# A nanobody against a DUF3892 protein from Algoriphagus

Our target was a DUF3892 domain-containing protein from Algoriphagus: MTRLRILCCKKFQDSEQKIEITQVGGVNARGEKWAISTKDAVHGIQNGDYEFYIVHEFQELEVLVSEDPEKHLFARGLGYLHNLLEDLPDCP

We started from this nanobody: EVQLVESGGGLVQAGGSLRLSCAASGRTSSIYISGWFRQAPGKERTFVARIDSISGSTYYADSVKGRFTISRDNAKNTVYLQMNSLKPEDTAIYYCAARSFSSRTKNFTYWGQGTQVTVSS

Backbone model:
Amino acid sequence: MTRLRILCCKKFQDSEQKIEITQVGGVNARGEKWAISTKDAVHGIQNGDYEFYIVHEFQELEVLVSEDPEKHLFARGLGYLHNLLEDLPDCP
Amino acid sequence: EVQLVESGGGLVQAGGSLRLSCAASGRTSSIYISGWFRQAPGKERTFVARIDSISGSTYYADSVKGRFTISRDNAKNTVYLQMNSLKPEDTAIYYCAARSFSSRTKNFTYWGQGTQVTVSS
Repeated sequence: MTRLRILCCKKFQDSEQKIEITQVGGVNARGEKWAISTKDAVHGIQNGDYEFYIVHEFQELEVLVSEDPEKHLFARGLGYLHNLLEDLPDCP
Repeated sequence: EVQLVESGGGLVQAGGSLRLSCAASGRTSSIYISGWFRQAPGKERTFVARIDSISGSTYYADSVKGRFTISRDNAKNTVYLQMNSLKPEDTAIYYCAARSFSSRTKNFTYWGQGTQVTVSS
């Protein structure tokens, strides 16, 4: 189980106001940039290969996979109702 | 589909060095684990080394630790195996292998055709 911090994401918003996170990325312990699609991140979590987290307001929040048929990544907590992944900057 | 092509095998004297390359082509974006296996004559294929392209972590079989180094160049979709201090018992066909996020299992699902390494005494 490898634990990785997500620092950025790629977002897509169609005309229907839905925000879809299509990619997540970060920097590993060797200082190397990484980026993978949301679908691949979901598979990595469900295979038990990876745990992902974000840091928001100095607290670690786990990134989870939604239970609906459209598997999405989310992080919730700290009293917020929205998916905190949406607050991450765009990947450079 | 992903295609893996090994190169760099050959004949080398004991104590020598050789560098293997594994070029990946096709739908490589979901490849996250790459590795090397080898098969000596009359023996089962055995693990040599693997690298995680996301975390950068490497893992080695005990028999090659300190002598072999796996590395990658993500821009070229290429994985390398630097083999130093070669011994006759390193003689084998070396196979490149990869695992993608889309695999149903945790097994390596993509394999190259292999490259022969022969170490003479």

## The site

The nanobody sat across target strands bearing L4, N28, W34, I36 and Y50, a helix bearing D40, H43 and N47, and loops bearing R30 and D49. Numbering runs sequentially along each chain, with no antibody scheme. Every structure and binding outcome here was computed, and none was measured.

## Contacts from the three CDR loops

We began in CDR1, where Y32→M was predicted to favor binding. Tyrosine had hydrogen-bonded to target D49 and packed against D49 and Y50; methionine kept only the packing. Binder I54 gained target I36 and F52, the backbone bond of binder F101 moved from target H43 to N47, and binder S30 lost its bond to target D40. Perhaps a flexible side chain let the loops settle better. This became the working design.

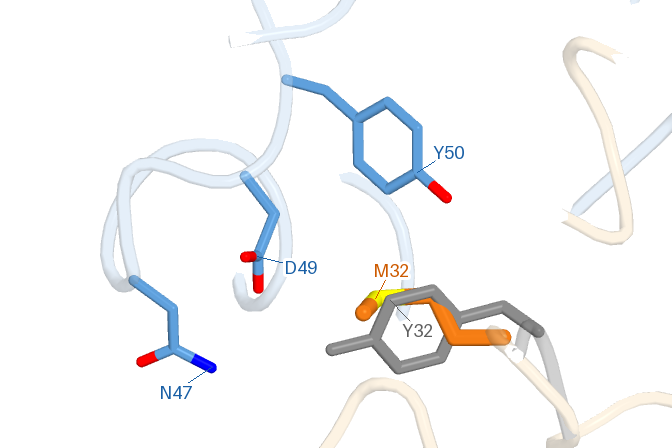
Y32→M beside target N47, D49 and Y50, with the old side chain gray, the new one orange and target residues blue. Dashes in these pictures mark polar contacts in a single prediction; the text counts only contacts that most of the models share.

In CDR2, S55→Q + G56→K appeared to compromise predicted binding severely. The original backbone had hydrogen-bonded to target N28 and R30, but the candidate had no reliable pose. Long side chains may have crowded this turn, though neither mutation could be blamed alone.

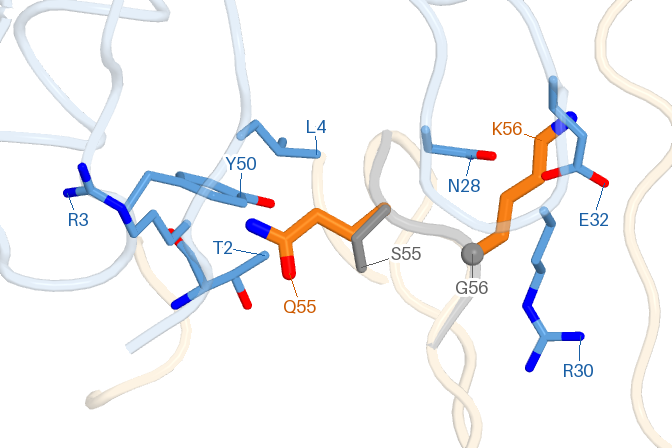
S55→Q + G56→K laid onto the earlier pose, near target T2, N28, R30 and E32.

Against the working design, the CDR3 candidate F101→R was expected to bind far more weakly. Phenylalanine had rested on target I36, D40 and Y50, and with arginine the complex could not be placed with confidence. That largely nonpolar patch probably suited a ring better than a charge, even with D40 nearby.

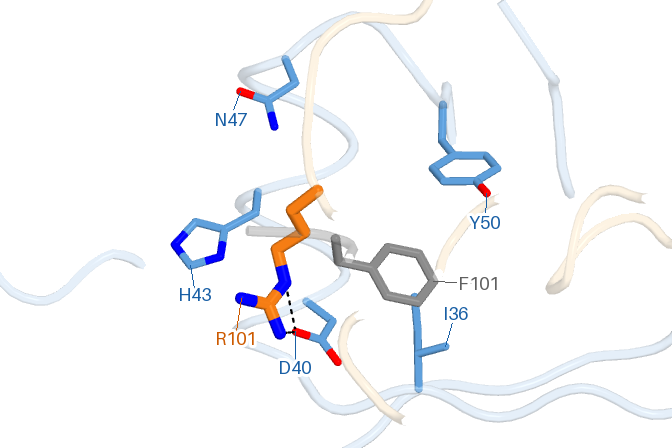
F101→R among target I36, D40, H43, N47 and Y50.

## The hydrophobic patch and its surroundings

Following S34→T + I54→L, the binder was predicted to bind more strongly, and we kept both. Binder position 34, in CDR1, made no lasting target contact either way. Leucine, like isoleucine, packed against target L4, W34, I36, Y50 and F52 and bonded to N28 through its backbone. The unchanged contacts did not reveal which mutation helped.

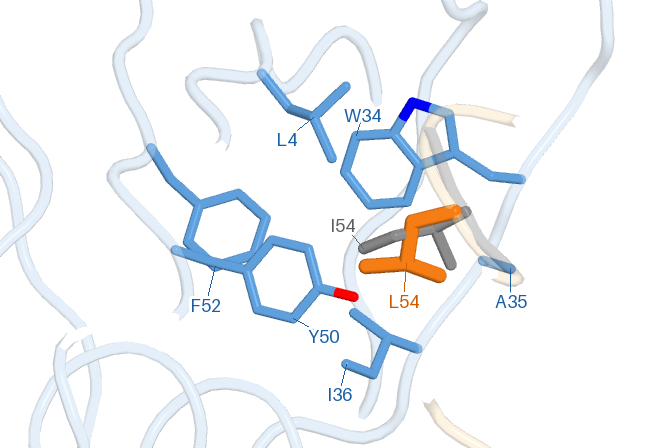
I54→L against target L4, W34, I36, Y50 and F52.

Per the model, M32→L probably impaired recognition badly. Leucine still lay against target D49 and Y50, but binder S102 lost touch with target H43. Since methionine also outperformed tyrosine, this spot may prefer a slender, unbranched chain.

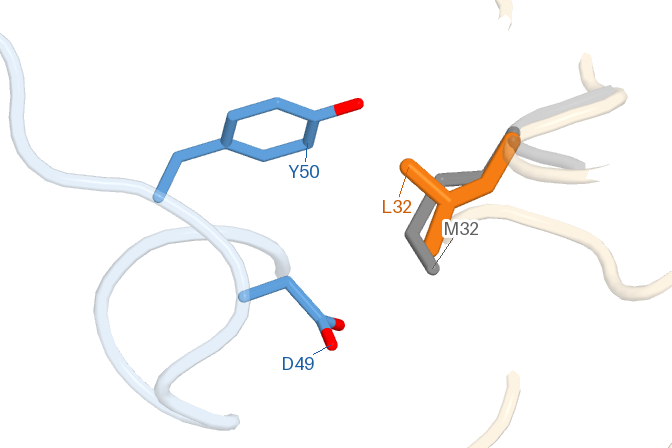
M32→L beside target D49 and Y50.

The next candidate, S57→D + N107→D, was computed to bind more strongly than the working design, and replaced it. Neither position, in CDR2 and CDR3 respectively, held a steady target contact before or after. Added negative charge might have complemented nearby target R30, but that was only an inference.

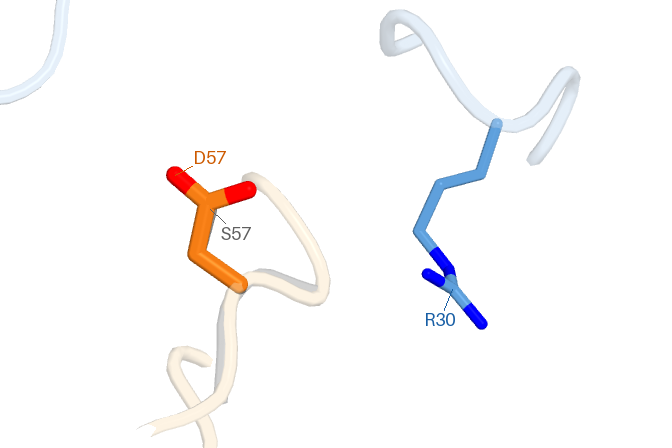
S57→D near target R30.

## The CDR2 turn and the CDR3 flank

Within the CDR2 turn, S55→D + G56→A strongly disfavored predicted binding. Aspartate traded the backbone bond to target N28 for hydrogen bonding and packing with target T2. Alanine leaned on target R30, which glycine had only brushed. The new contacts apparently could not make up for disturbing the turn.

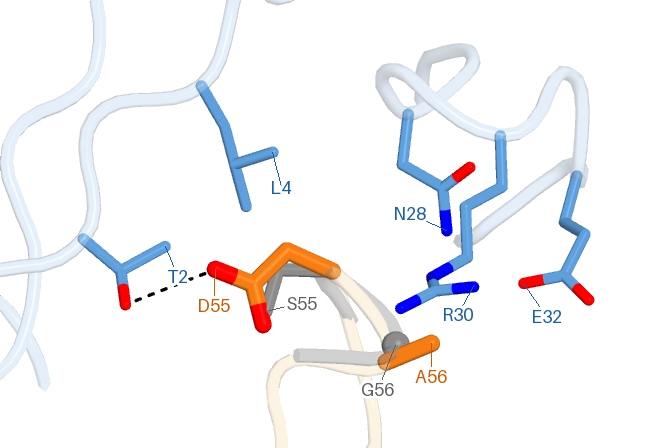
S55→D + G56→A near target T2, L4, N28, R30 and E32.

T105→S, in CDR3, appeared neutral in the prediction. Neither residue steadily touched the target, so the lost methyl group presumably mattered little. We retained threonine.

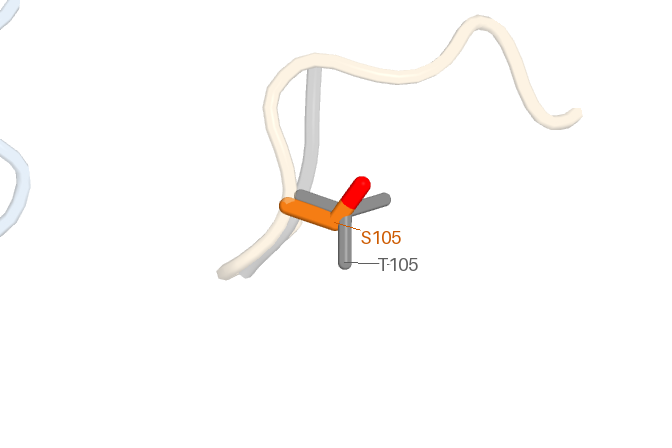
T105→S, with no target residue close enough to draw.

Set against the working design, L54→F was modelled as a much weaker binder. The ring kept target W34, I36 and Y50 but lost L4 and F52. Binder S30 regained target D40, while CDR3 lost its backbone bond to target N47 and its packing on H43. The rigid ring probably fitted the patch poorly and shifted the other loops.

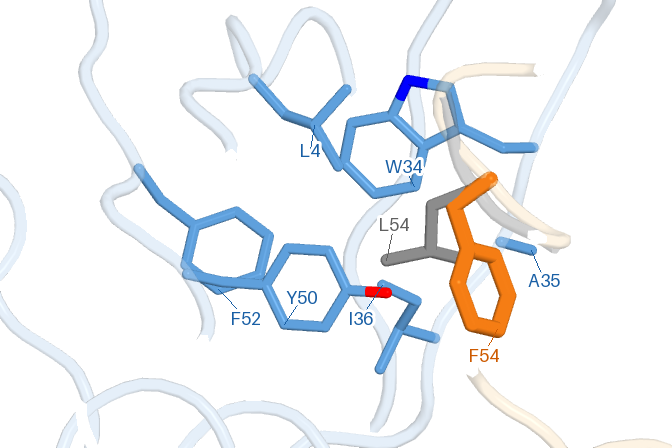
L54→F against target L4, W34, I36, Y50 and F52.

With S55→T + S102→Q, predicted binding weakened. Threonine preserved the bond to target N28 and added packing on L4. Glutamine, where serine had simply rested on target H43, also reached K39 and hydrogen-bonded to D40 and H43. Yet binder F101 lost its backbone bond to target N47. The added contacts brought no net gain, and we kept neither mutation.

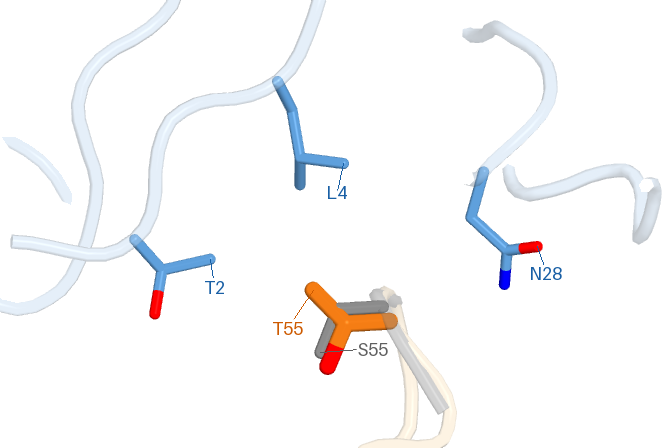
S55→T near target T2, L4 and N28.

According to the model, S100→L in CDR3 probably enhanced recognition. Neither serine nor leucine made a stable target contact, but binder S30 recovered its hydrogen bond to target D40. Leucine may have helped indirectly, by steadying the loop beside binder F101. It joined the working design.

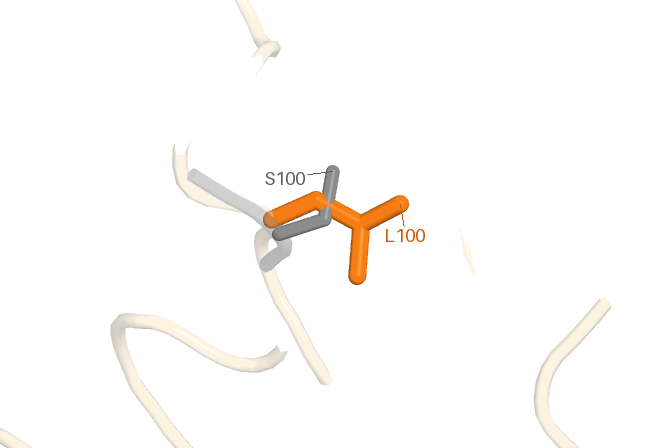
S100→L, with no target residue within drawing range.

The candidate S55→I + G56→E was expected to bind far less strongly than the working design. Serine's backbone had by then been bonding to both target N28 and R30; isoleucine only packed on target T2. Glutamate lay against R30, more closely than glycine had, but binder D57 lost a salt bridge it had formed with that arginine. Binder L54 also slipped off target F52, suggesting that the whole loop was displaced.

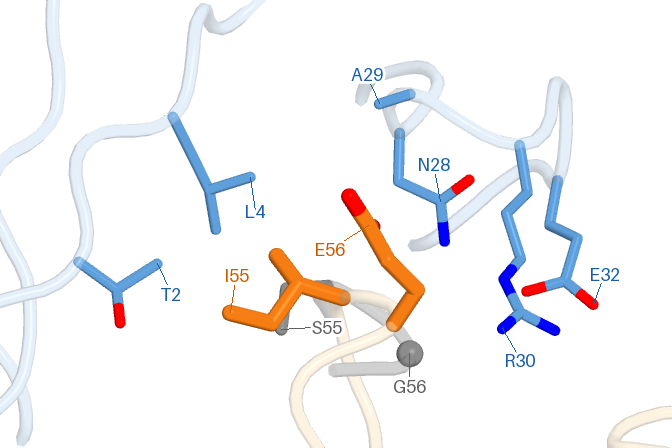
S55→I + G56→E near target T2, L4, N28, R30 and E32.

R104→S, in CDR3, had a neutral influence on computed binding. Both residues merely grazed target N47, so the charge seemed to contribute little. Arginine stayed.

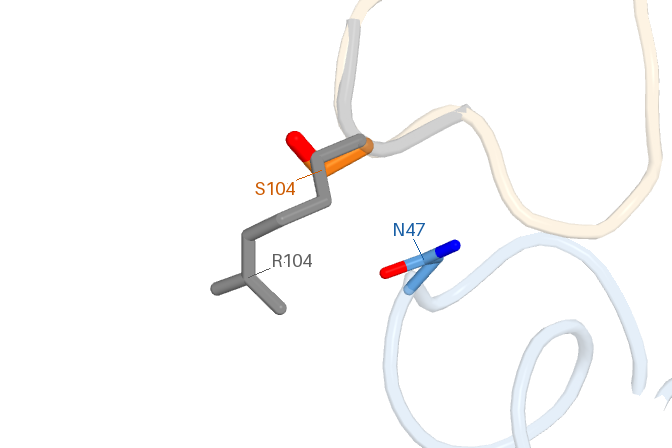
R104→S near target N47.

## Polar contacts and packing around CDR2

S55→N appeared to compromise predicted binding. Asparagine kept the backbone bond to target R30 and gained hydrogen bonding and packing with T2, but lost N28. With the position changed alone, this suggested that serine's small size suited the turn, consistent with the paired mutations.

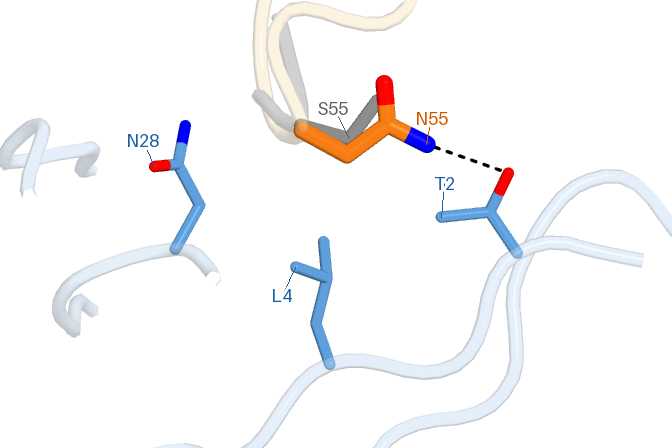
S55→N near target T2, L4 and N28.

Compared with the working design, S30→L + D52→G was predicted to bind much more weakly. In CDR1, leucine could not replace serine's hydrogen bond to target D40. In CDR2, glycine gave up aspartate's hydrogen bond and packing with target Y50. CDR3 also lost contacts with target H43 and N47. Either missing polar anchor, or both, could have been responsible.

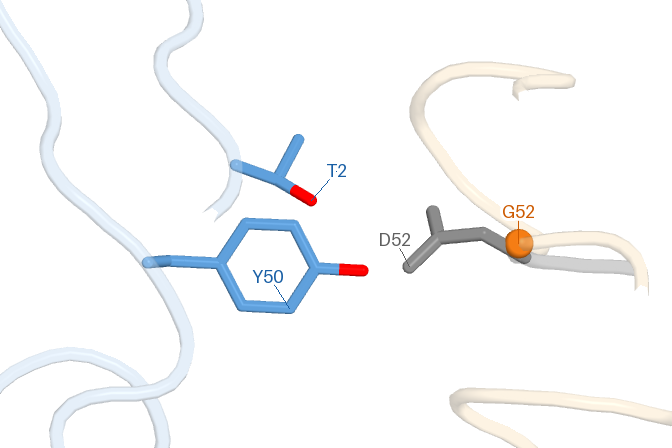
D52→G near target T2 and Y50.

Following L54→W, modelled binding fell sharply. Leucine had nestled among target L4, W34, I36, Y50 and F52, whereas tryptophan yielded no trustworthy pose. As with phenylalanine, the ring was probably too bulky.

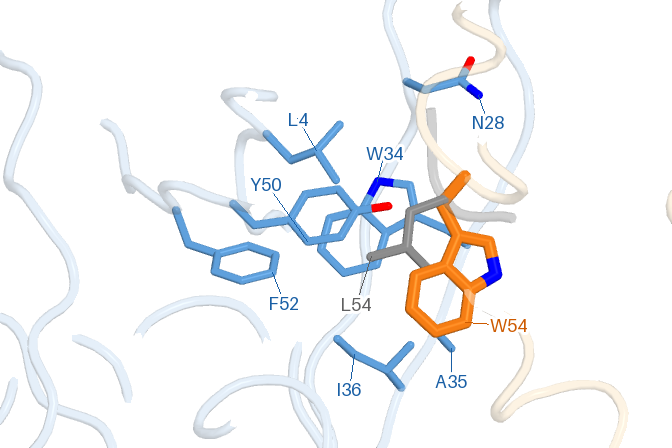
L54→W among target L4, N28, W34, I36, Y50 and F52.

## What this target wants

The best design carried Y32→M + S34→T + I54→L + S57→D + S100→L + N107→D. It was predicted to bind far better than the start, with a confidently modelled interface: EVQLVESGGGLVQAGGSLRLSCAASGRTSSIMITGWFRQAPGKERTFVARIDSLSGDTYYADSVKGRFTISRDNAKNTVYLQMNSLKPEDTAIYYCAARLFSSRTKDFTYWGQGTQVTVSS

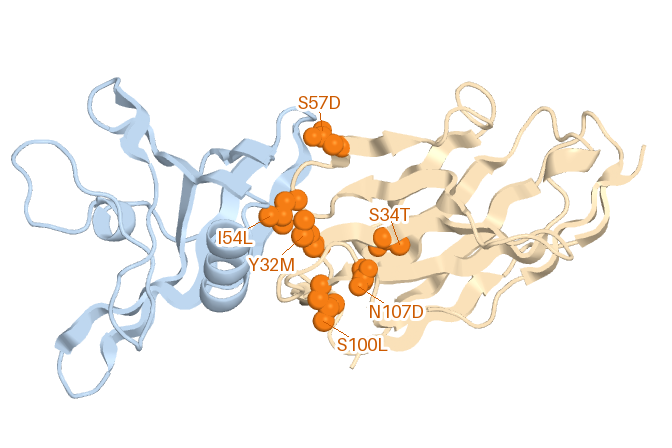
The final complex, with the target pale blue, the binder pale orange and side chains that differ from the start as orange spheres.

The predictions favored nonpolar anchors around target Y50. Binder position 54 suited an aliphatic residue such as leucine, reaching target L4, W34, I36 and F52. Binder 101 suited phenylalanine against target I36, and binder 32 suited methionine against target D49.

They also favored a compact CDR2 turn, with binder S55 and G56 preserving backbone bonds to target N28 and R30. Around the anchors, binder S30 and D52 hydrogen-bonded to target D40 and Y50, while the CDR3 backbone held target N47. Binder D57, R72 and R99 formed salt bridges with target R30, E32 and D49, respectively, although their individual value was not isolated. Binder positions 104 and 105 tolerated serine.

On the binder, the predictions argued against aromatic rings at 54, arginine at 101, leucine at 32, larger residues in the 55–56 turn, and removing the polar side chains at 30 and 52 together.